Biochemist: The target is a fibronectin type-III domain-containing protein from a viral metagenome: MGPIYTGPRIATWDAVAGATGYRVYWRTPGTHEWVDAQRVQTTGTTVDLSAVVPQGSWEICATAIDAVSESGPSNVVPWQYAVITKPVNARVQ

The starting nanobody, numbered sequentially along its chain, is: QVQLVESGGSLVQPGGSLRLSCAASGRTSRIFLVGWFRQAPGKEREFVAAILWSSGGTNYADSAKGRFTLSRDNTKNTVYLQMNSLKPDDTAVYYCAALDIYGKGTKKREYSYWGQGTQVTVSS

Co-folded model of the target and the binder:
């Protein structure tokens, strides 16, 4: 699995030859294992993290999969769910 | 929660054909991929073929290529495994399994839901 890149909302990566799909994992920072990390699967090369990952601060990685196997993880990227403060009622930038 | 029910297993002669079905019910929008596996007596369960739920893209084990065809009816929650040119070595219990879009952990080849299996016997 090659590197994963994150913006404020989207994770993206380059396609892996022979992959049927990909997994994106999120874990609590400071944990060193992915064994209990939650994940989502996709056939594409991007994931809308804000649509699938709960509020909080996370560490993110990705793997490539086929029907029977899973690659080693990508690099680990810290990522924080961007929460817009409820207006009281000022504009947020 | 997804339920899977296999059907269509029977006794056939070598060179014969058989069509297996895997009917999915429940939260079928959670299905990423459906796979067929088989297990012969005294052997480990092995991969046969898989189909992507949304696109219909297929992948086959070497033992199945050219003989087996996996398909999905877009109007039904059912996957079909057409098995042709059957050999005694194809004798096994065949299981369908589904991989959930969501899950936990990095366990290799862990499918989320399994059917109870259907027996295929190819007698020499």
């Amino acid at each position: 699995m090659g590197p994963i890149y994150t913006g404020p909302r989207i994770a993206t990566w380059d396609a892996v030859a022979g992959a049927t799909g990909y997994r994106v994992y999120w874990r609590t920072p400071g944990t060193h294992e992915w064994v209990d990390a939650q994940r989502v699967q996709t056939t594409g090369t991007t994931v809308d993290l804000s649509a699938v990952v709960p509020q909080g601060s996370w560490e993110i990685c990705a793997t490539a999969i086929d029907a029977v196997s899973e690659s080693g993880p990508s690099n680990v990227v810290p990522w924080q769910y961007a929460v817009i403060t409820k207006p009281v009622n000022a504009r947020v930038q | 929660q997804v339920q899977l029910v296999e059907s269509g297993g029977s006794l056939v002669q070598p060179g014969g054909s058989l069509r297996l079905s895997c009917a999915a019910s429940g939260r079928t929008s959670r299905i990423f991929l459906v796979g067929w596996f088989r297990q012969a007596p005294g052997k480990e369960r092995e991969f046969v073929a898989a189909i992507l739920w949304s696109s219909g893209g297929t992948n086959y084990a070497d033992s199945a290529k050219g003989r087996f065809t996996l398909s999905r009816d877009n109007t039904k929650n059912t996957v079909y495994l057409q098995m042709n040119s059957l050999k005694p070595d194809d004798t096994a219990v065949y299981y369908c399994a589904a991989l959930d879009i969501y899950g936990k952990g990095t366990k290799k080849r862990e499918y989320s839901y399994w059917g109870q299996g259907t027996q295929v016997t190819v007698s020499s």

Structural biologist: Every structure and outcome here is a computational prediction, with no assay behind it.

Biochemist: What happens with p.Leu99Ile + p.Gly105Ala in the binder's CDR3?

Structural biologist: Leu99 rests against target Gln41, while the Gly105 backbone hydrogen-bonds to target Tyr25 and Ala37. The modelled interface deteriorates, so the starting design remains our reference, the best so far and the basis for each new variant. No reliable pose emerges, and neither substitution can be blamed individually.

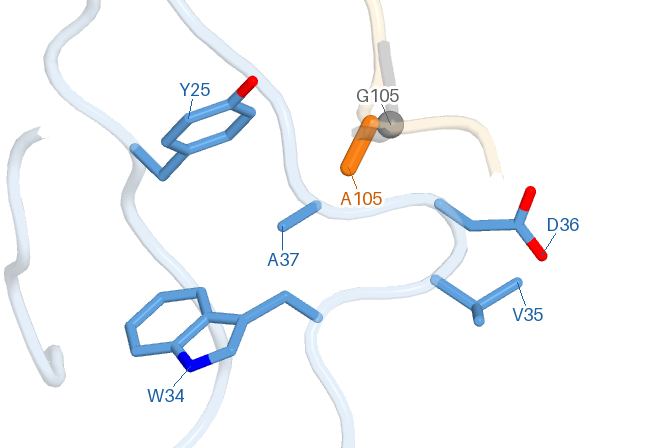
Binder p.Gly105Ala is shown with the old residue gray, the new one orange, and target residues including Tyr25, Trp34 and Ala37 blue. Throughout, dashed lines are the polar contacts of just the one model drawn; the discussion ignores those that don't recur across predictions.

Biochemist: And p.Phe32Leu, in CDR1?

Structural biologist: Phe32 lies across target Gln41, Thr42 and Thr43. With leucine, the modelled interface deteriorates sharply. The binder's placement becomes uncertain, but a smaller, branched side chain probably cannot cover this stretch as a flat ring does.

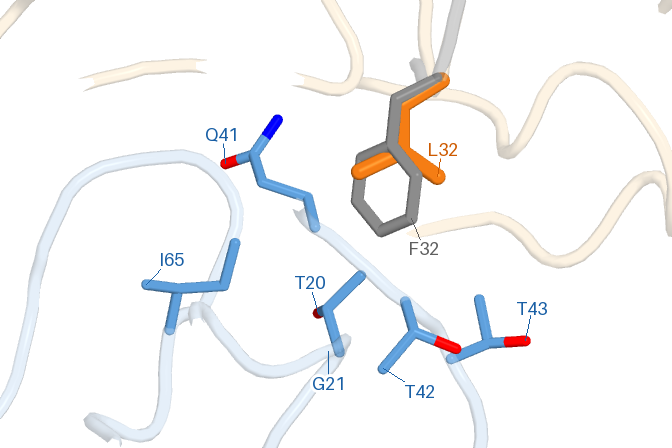
Binder p.Phe32Leu is overlaid on the reference pose beside target Gln41, Thr42 and Thr43.

Biochemist: How does p.Ala50Leu + p.Tyr102Pro fare?

Structural biologist: Ala50 in CDR2 grazes target Ala67, and Tyr102 in CDR3 leans on target Val40. The modelled interface deteriorates greatly, leaving no dependable pose. Proline may distort a segment whose backbone pairs with a target strand, though crowding by leucine could also contribute.

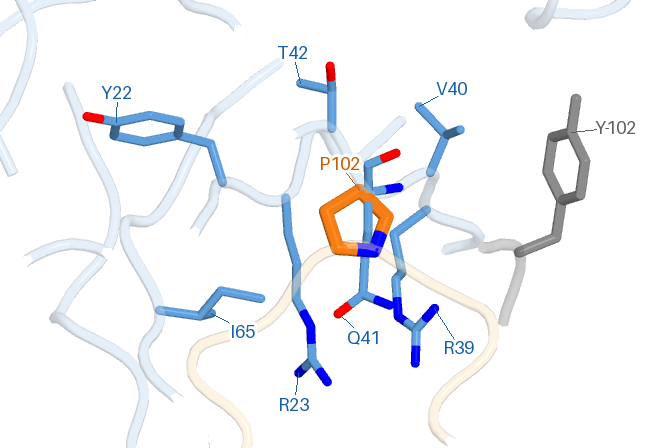
Binder p.Tyr102Pro is superimposed on the reference pose near target Arg39, Val40 and Gln41.

Biochemist: What about p.Tyr102Gln alone?

Structural biologist: This replaces the ring against target Val40 with a flexible amide, and the modelled interface deteriorates. Its new contacts are uncertain, but polar glutamine is plausibly a poorer partner for valine's hydrophobic surface.

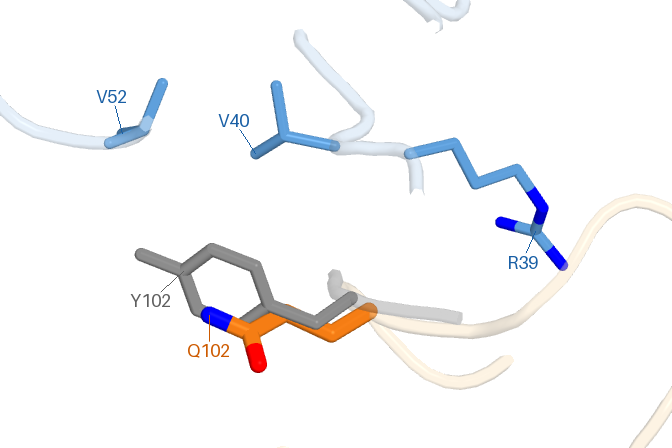
Binder p.Tyr102Gln appears with target Arg39, Val40 and Val52.

Biochemist: What does p.Gly103Ile do, one position along?

Structural biologist: Gly103 forms a main-chain hydrogen bond with the backbone of target Arg39. Here the modelled interface deteriorates severely. Without a trustworthy pose, I can only infer that bulky, beta-branched isoleucine hinders the close approach or loop shape that glycine allows.

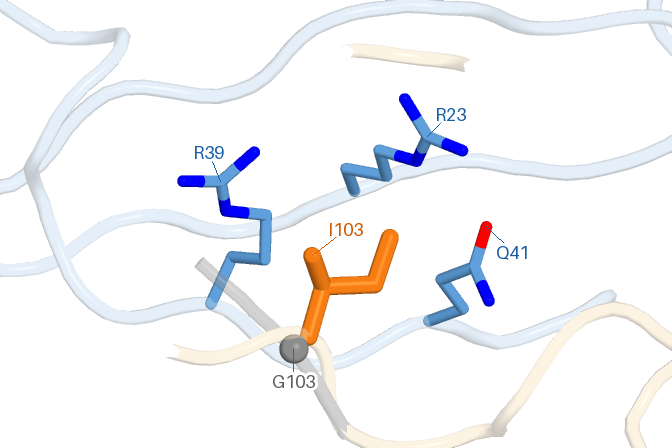
Binder p.Gly103Ile is drawn with target Arg23, Arg39 and Gln41.

Biochemist: And p.Leu33Tyr + p.Asn59Gln?

Structural biologist: Leu33 in CDR1 just brushes target Ala67, as Asn59 in CDR2 does target Thr20. The modelled interface deteriorates markedly, with no settled placement. Both replacements are larger, so there may be little spare room at one or both sites.

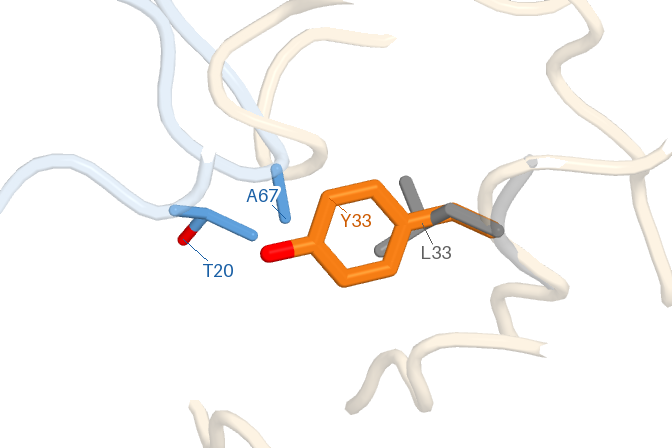
Binder p.Leu33Tyr is laid onto the reference pose near target Thr20 and Ala67.

Biochemist: What comes of p.Tyr102Arg?

Structural biologist: The tyrosine against target Val40 gives way to a long, positive side chain, and the modelled interface deteriorates. The geometry is unresolved. Repulsion from target Arg39 is conceivable, but losing the ring would account for the glutamine result too.

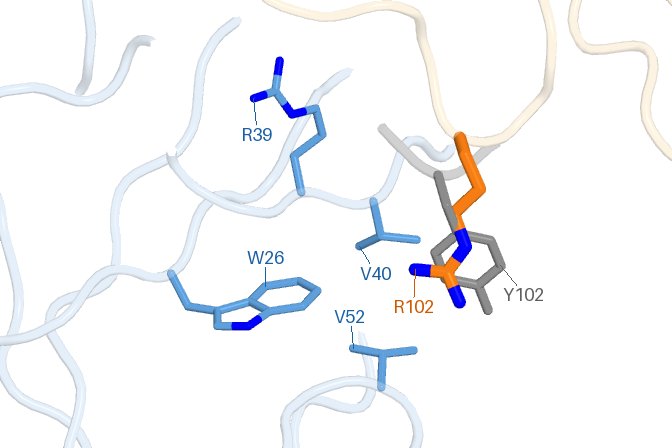
Binder p.Tyr102Arg is shown among target Trp26, Arg39, Val40 and Val52.

Biochemist: How about p.Asp100Gly + p.Arg109Ala, both in CDR3?

Structural biologist: Asp100 uses its backbone to hydrogen-bond with target Arg39 and Gln41, while Arg109 scarcely reaches target Val68. The modelled interface deteriorates steeply, and no clear pose survives. Glycine might loosen the loop, but two charges also vanish, so the cause stays open.

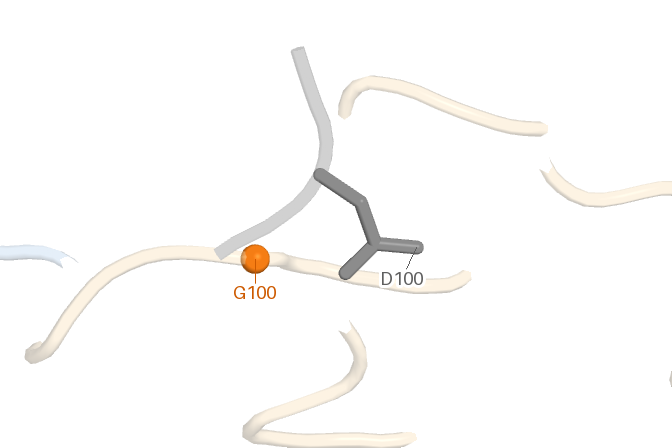
Binder p.Asp100Gly is shown with no target residue near enough to draw.

Biochemist: What happens with p.Leu99Thr + p.Tyr102Gln?

Structural biologist: Leu99 contacts target Gln41, and Tyr102 the adjacent Val40. The modelled interface deteriorates sharply, and the binder cannot be placed reliably. Since the glutamine alone costs less, threonine seems to add harm, perhaps by offering less nonpolar surface than leucine.

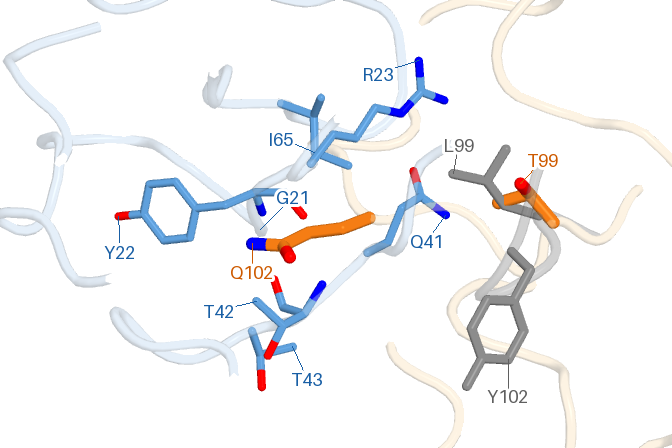
Binder p.Leu99Thr + p.Tyr102Gln is overlaid on the reference pose near target Arg23, Gln41 and Ile65.

Biochemist: And the variant p.Asn59Asp + p.Ile101Leu?

Structural biologist: Asn59 lightly touches target Thr20, and Ile101 pairs backbone to backbone with target Gln41. The modelled interface deteriorates. No dependable contacts explain why; either the added charge or the lost beta-branching, which favors an extended backbone, could matter.

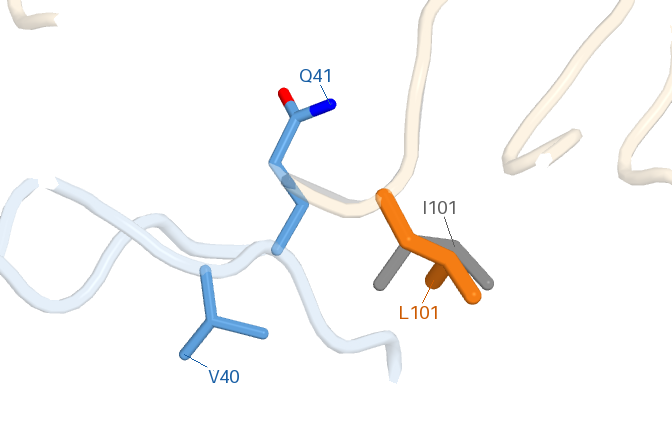
Binder p.Ile101Leu appears beside target Val40 and Gln41.

Biochemist: What does p.Gly105Asn do?

Structural biologist: Gly105 bonds to target Tyr25 and Ala37 through its backbone alone. The modelled interface improves, and this variant becomes the reference. Asn105 nestles against target Tyr25 and Trp34, hydrogen-bonds to the Trp34 backbone, and pairs its main chain with target Asp36 and Ala37.

Binder Thr106 loses its contacts with those two rings, but binder Ile101, Tyr102 and Lys107 gain contacts with target Arg39, Val52 and Val35, respectively. The benefit may therefore come from the loop resettling as well as from the amide.

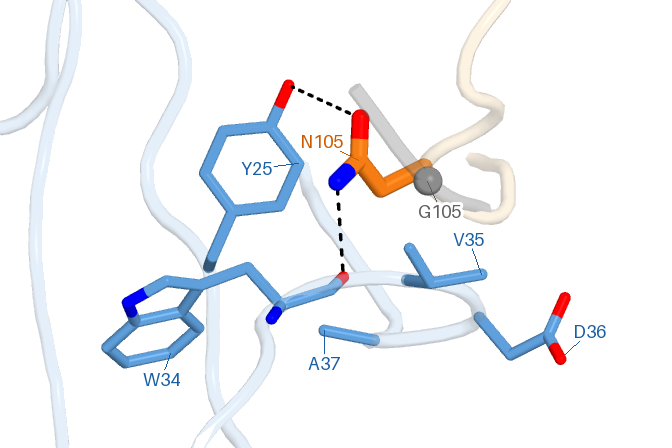
Binder p.Gly105Asn is drawn with target Tyr25, Trp34, Asp36 and Ala37.

Biochemist: How does p.Arg109Trp + p.Ser112Asp compare with that?

Structural biologist: In this reference, Arg109 forms a salt bridge with target Glu70, and Ser112, also in CDR3, skims target Arg39. The modelled interface improves greatly, and both substitutions carry forward.

Trp109 spreads over target Arg23, Ile65 and the loop from Ala67 to Glu70, hydrogen-bonding to the Val68 backbone. Asp112 makes a salt bridge with target Arg39, and binder Leu33 settles against target Ala67. A broad indole with a hydrogen-bond donor plausibly suits this partly nonpolar patch, though the new charge pair may share the credit.

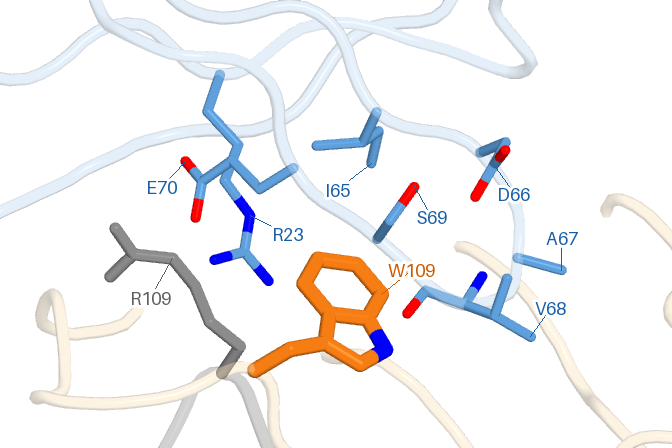
Binder p.Arg109Trp is shown with target Arg23, Ile65 and Asp66 through Glu70.

Biochemist: What about p.Phe32Tyr + p.Asp100Glu?

Structural biologist: Phe32 covers target Gln41 to Thr43, and the Asp100 backbone bonds to target Arg39 and Gln41. The modelled interface deteriorates severely. Yet those contacts persist, Tyr32 adds target Ile65, and only binder Leu52 parts from target Thr20. That hardly explains so large a decline; burying a hydroxyl or shifting a carboxylate might carry a hidden cost.

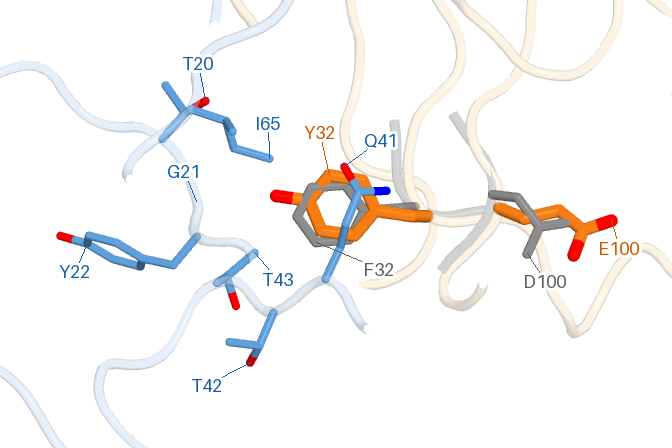
Binder p.Phe32Tyr + p.Asp100Glu appears with target Thr20, Gln41, Thr43 and Ile65.

Biochemist: And p.Leu33Gly + p.Asp112Glu?

Structural biologist: Leu33 now rests on target Ala67, and Asp112 pairs with target Arg39. With these substitutions, the modelled interface deteriorates. Glu112 keeps the salt bridge, but Gly33 makes no lasting contact, and binder Leu52 and Lys107 lose target Thr20 and Val35, respectively. Reduced packing is a plausible cause, though neither substitution is isolated.

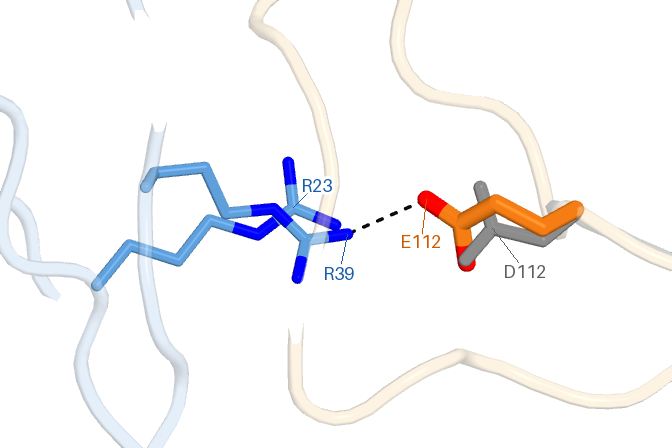
Binder p.Asp112Glu is drawn beside target Arg23 and Arg39.

Biochemist: What happens with p.Asn105Gly + p.Asp112Asn?

Structural biologist: Asn105 touches and hydrogen-bonds to target Tyr25 and Trp34, alongside its main-chain pairing, while Asp112 holds the salt bridge to target Arg39. The modelled interface improves, making this the reference.

Gly105 retains only the backbone bonds to target Asp36 and Ala37, Asn112 hydrogen-bonds to target Arg39, and binder Leu33 slips off target Ala67. These sparser contacts do not explain the gain. Perhaps a neutral amide is cheaper to shield from water, or glycine relaxes the loop in this setting.

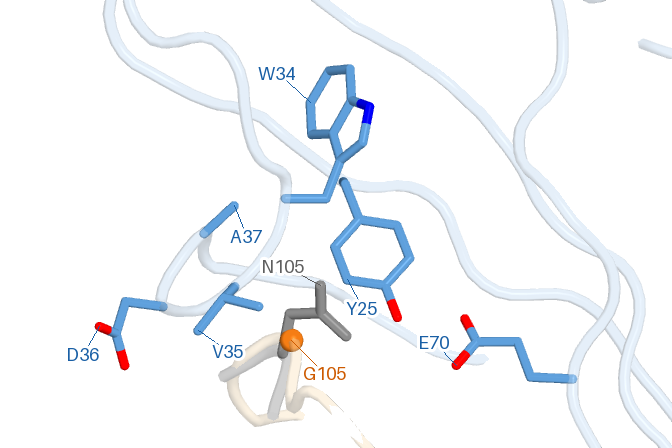
Binder p.Asn105Gly is shown near target Tyr25, Trp34, Asp36 and Ala37.

Biochemist: How does p.Gly103Glu + p.Trp109Arg fare?

Structural biologist: Gly103 pairs with the backbone of target Arg39. Trp109 covers the target patch around Ile65, now bonding to the Ala67 backbone. The modelled interface deteriorates sharply, with no credible pose. Both substitutions may hurt, since one removes the broad ring and the other adds a side chain where isoleucine also fares poorly.

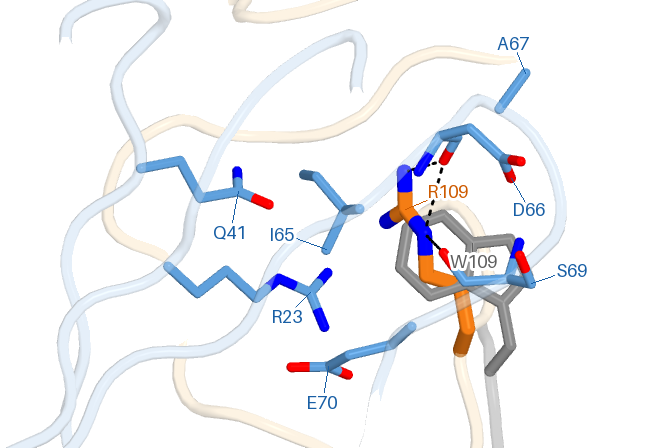
Binder p.Trp109Arg appears with target Arg23, Ile65, Ala67 and Glu70.

Biochemist: Which design comes out best overall?

Structural biologist: The variant made by p.Asn105Gly + p.Asp112Asn, whose modelled interface improves greatly on the start. With glycine restored at 105, its net change is p.Arg109Trp + p.Ser112Asn: QVQLVESGGSLVQPGGSLRLSCAASGRTSRIFLVGWFRQAPGKEREFVAAILWSSGGTNYADSAKGRFTLSRDNTKNTVYLQMNSLKPDDTAVYYCAALDIYGKGTKKWEYNYWGQGTQVTVSS

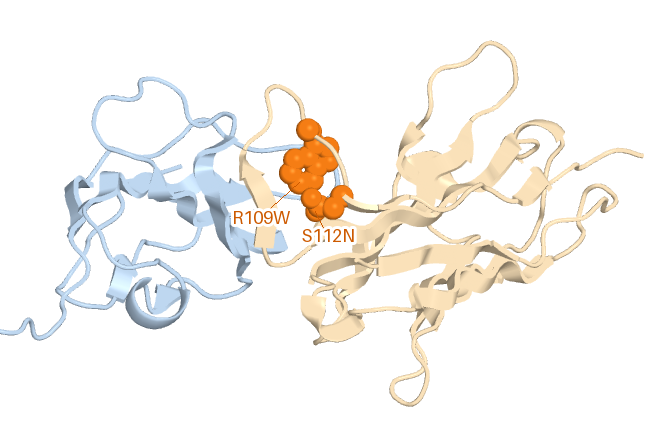
The final complex shows the target in pale blue and the binder in pale orange, with side chains that differ from the start as orange spheres.

Biochemist: So what does this target want from a binder?

Structural biologist: The predictions favor a CDR3 whose backbone, from Asp100 to Gly103, hydrogen-bonds along target Arg39 and Gln41, with position 105 pairing to target Asp36 and Ala37. They prefer glycine at 103 and tyrosine at 102, against target Val40, while 105 accepts glycine or asparagine depending on context.

Around that segment, they favor binder Phe32 over target Gln41 to Thr43, tryptophan at 109 across target Arg23, Ile65 and the following loop, and a short hydrogen-bond acceptor at 112 for target Arg39. Binder Phe47 and Tyr111 also meet target Ala67, and binder Leu52 meets target Thr20 and Thr43, though no variant probes those positions.

They disfavor leucine at 32, bulk at 103, and glutamine or arginine at 102. Proline at 102, tyrosine at 32 and changes at 33, 99 or 100 also look risky, although that evidence comes only from paired substitutions.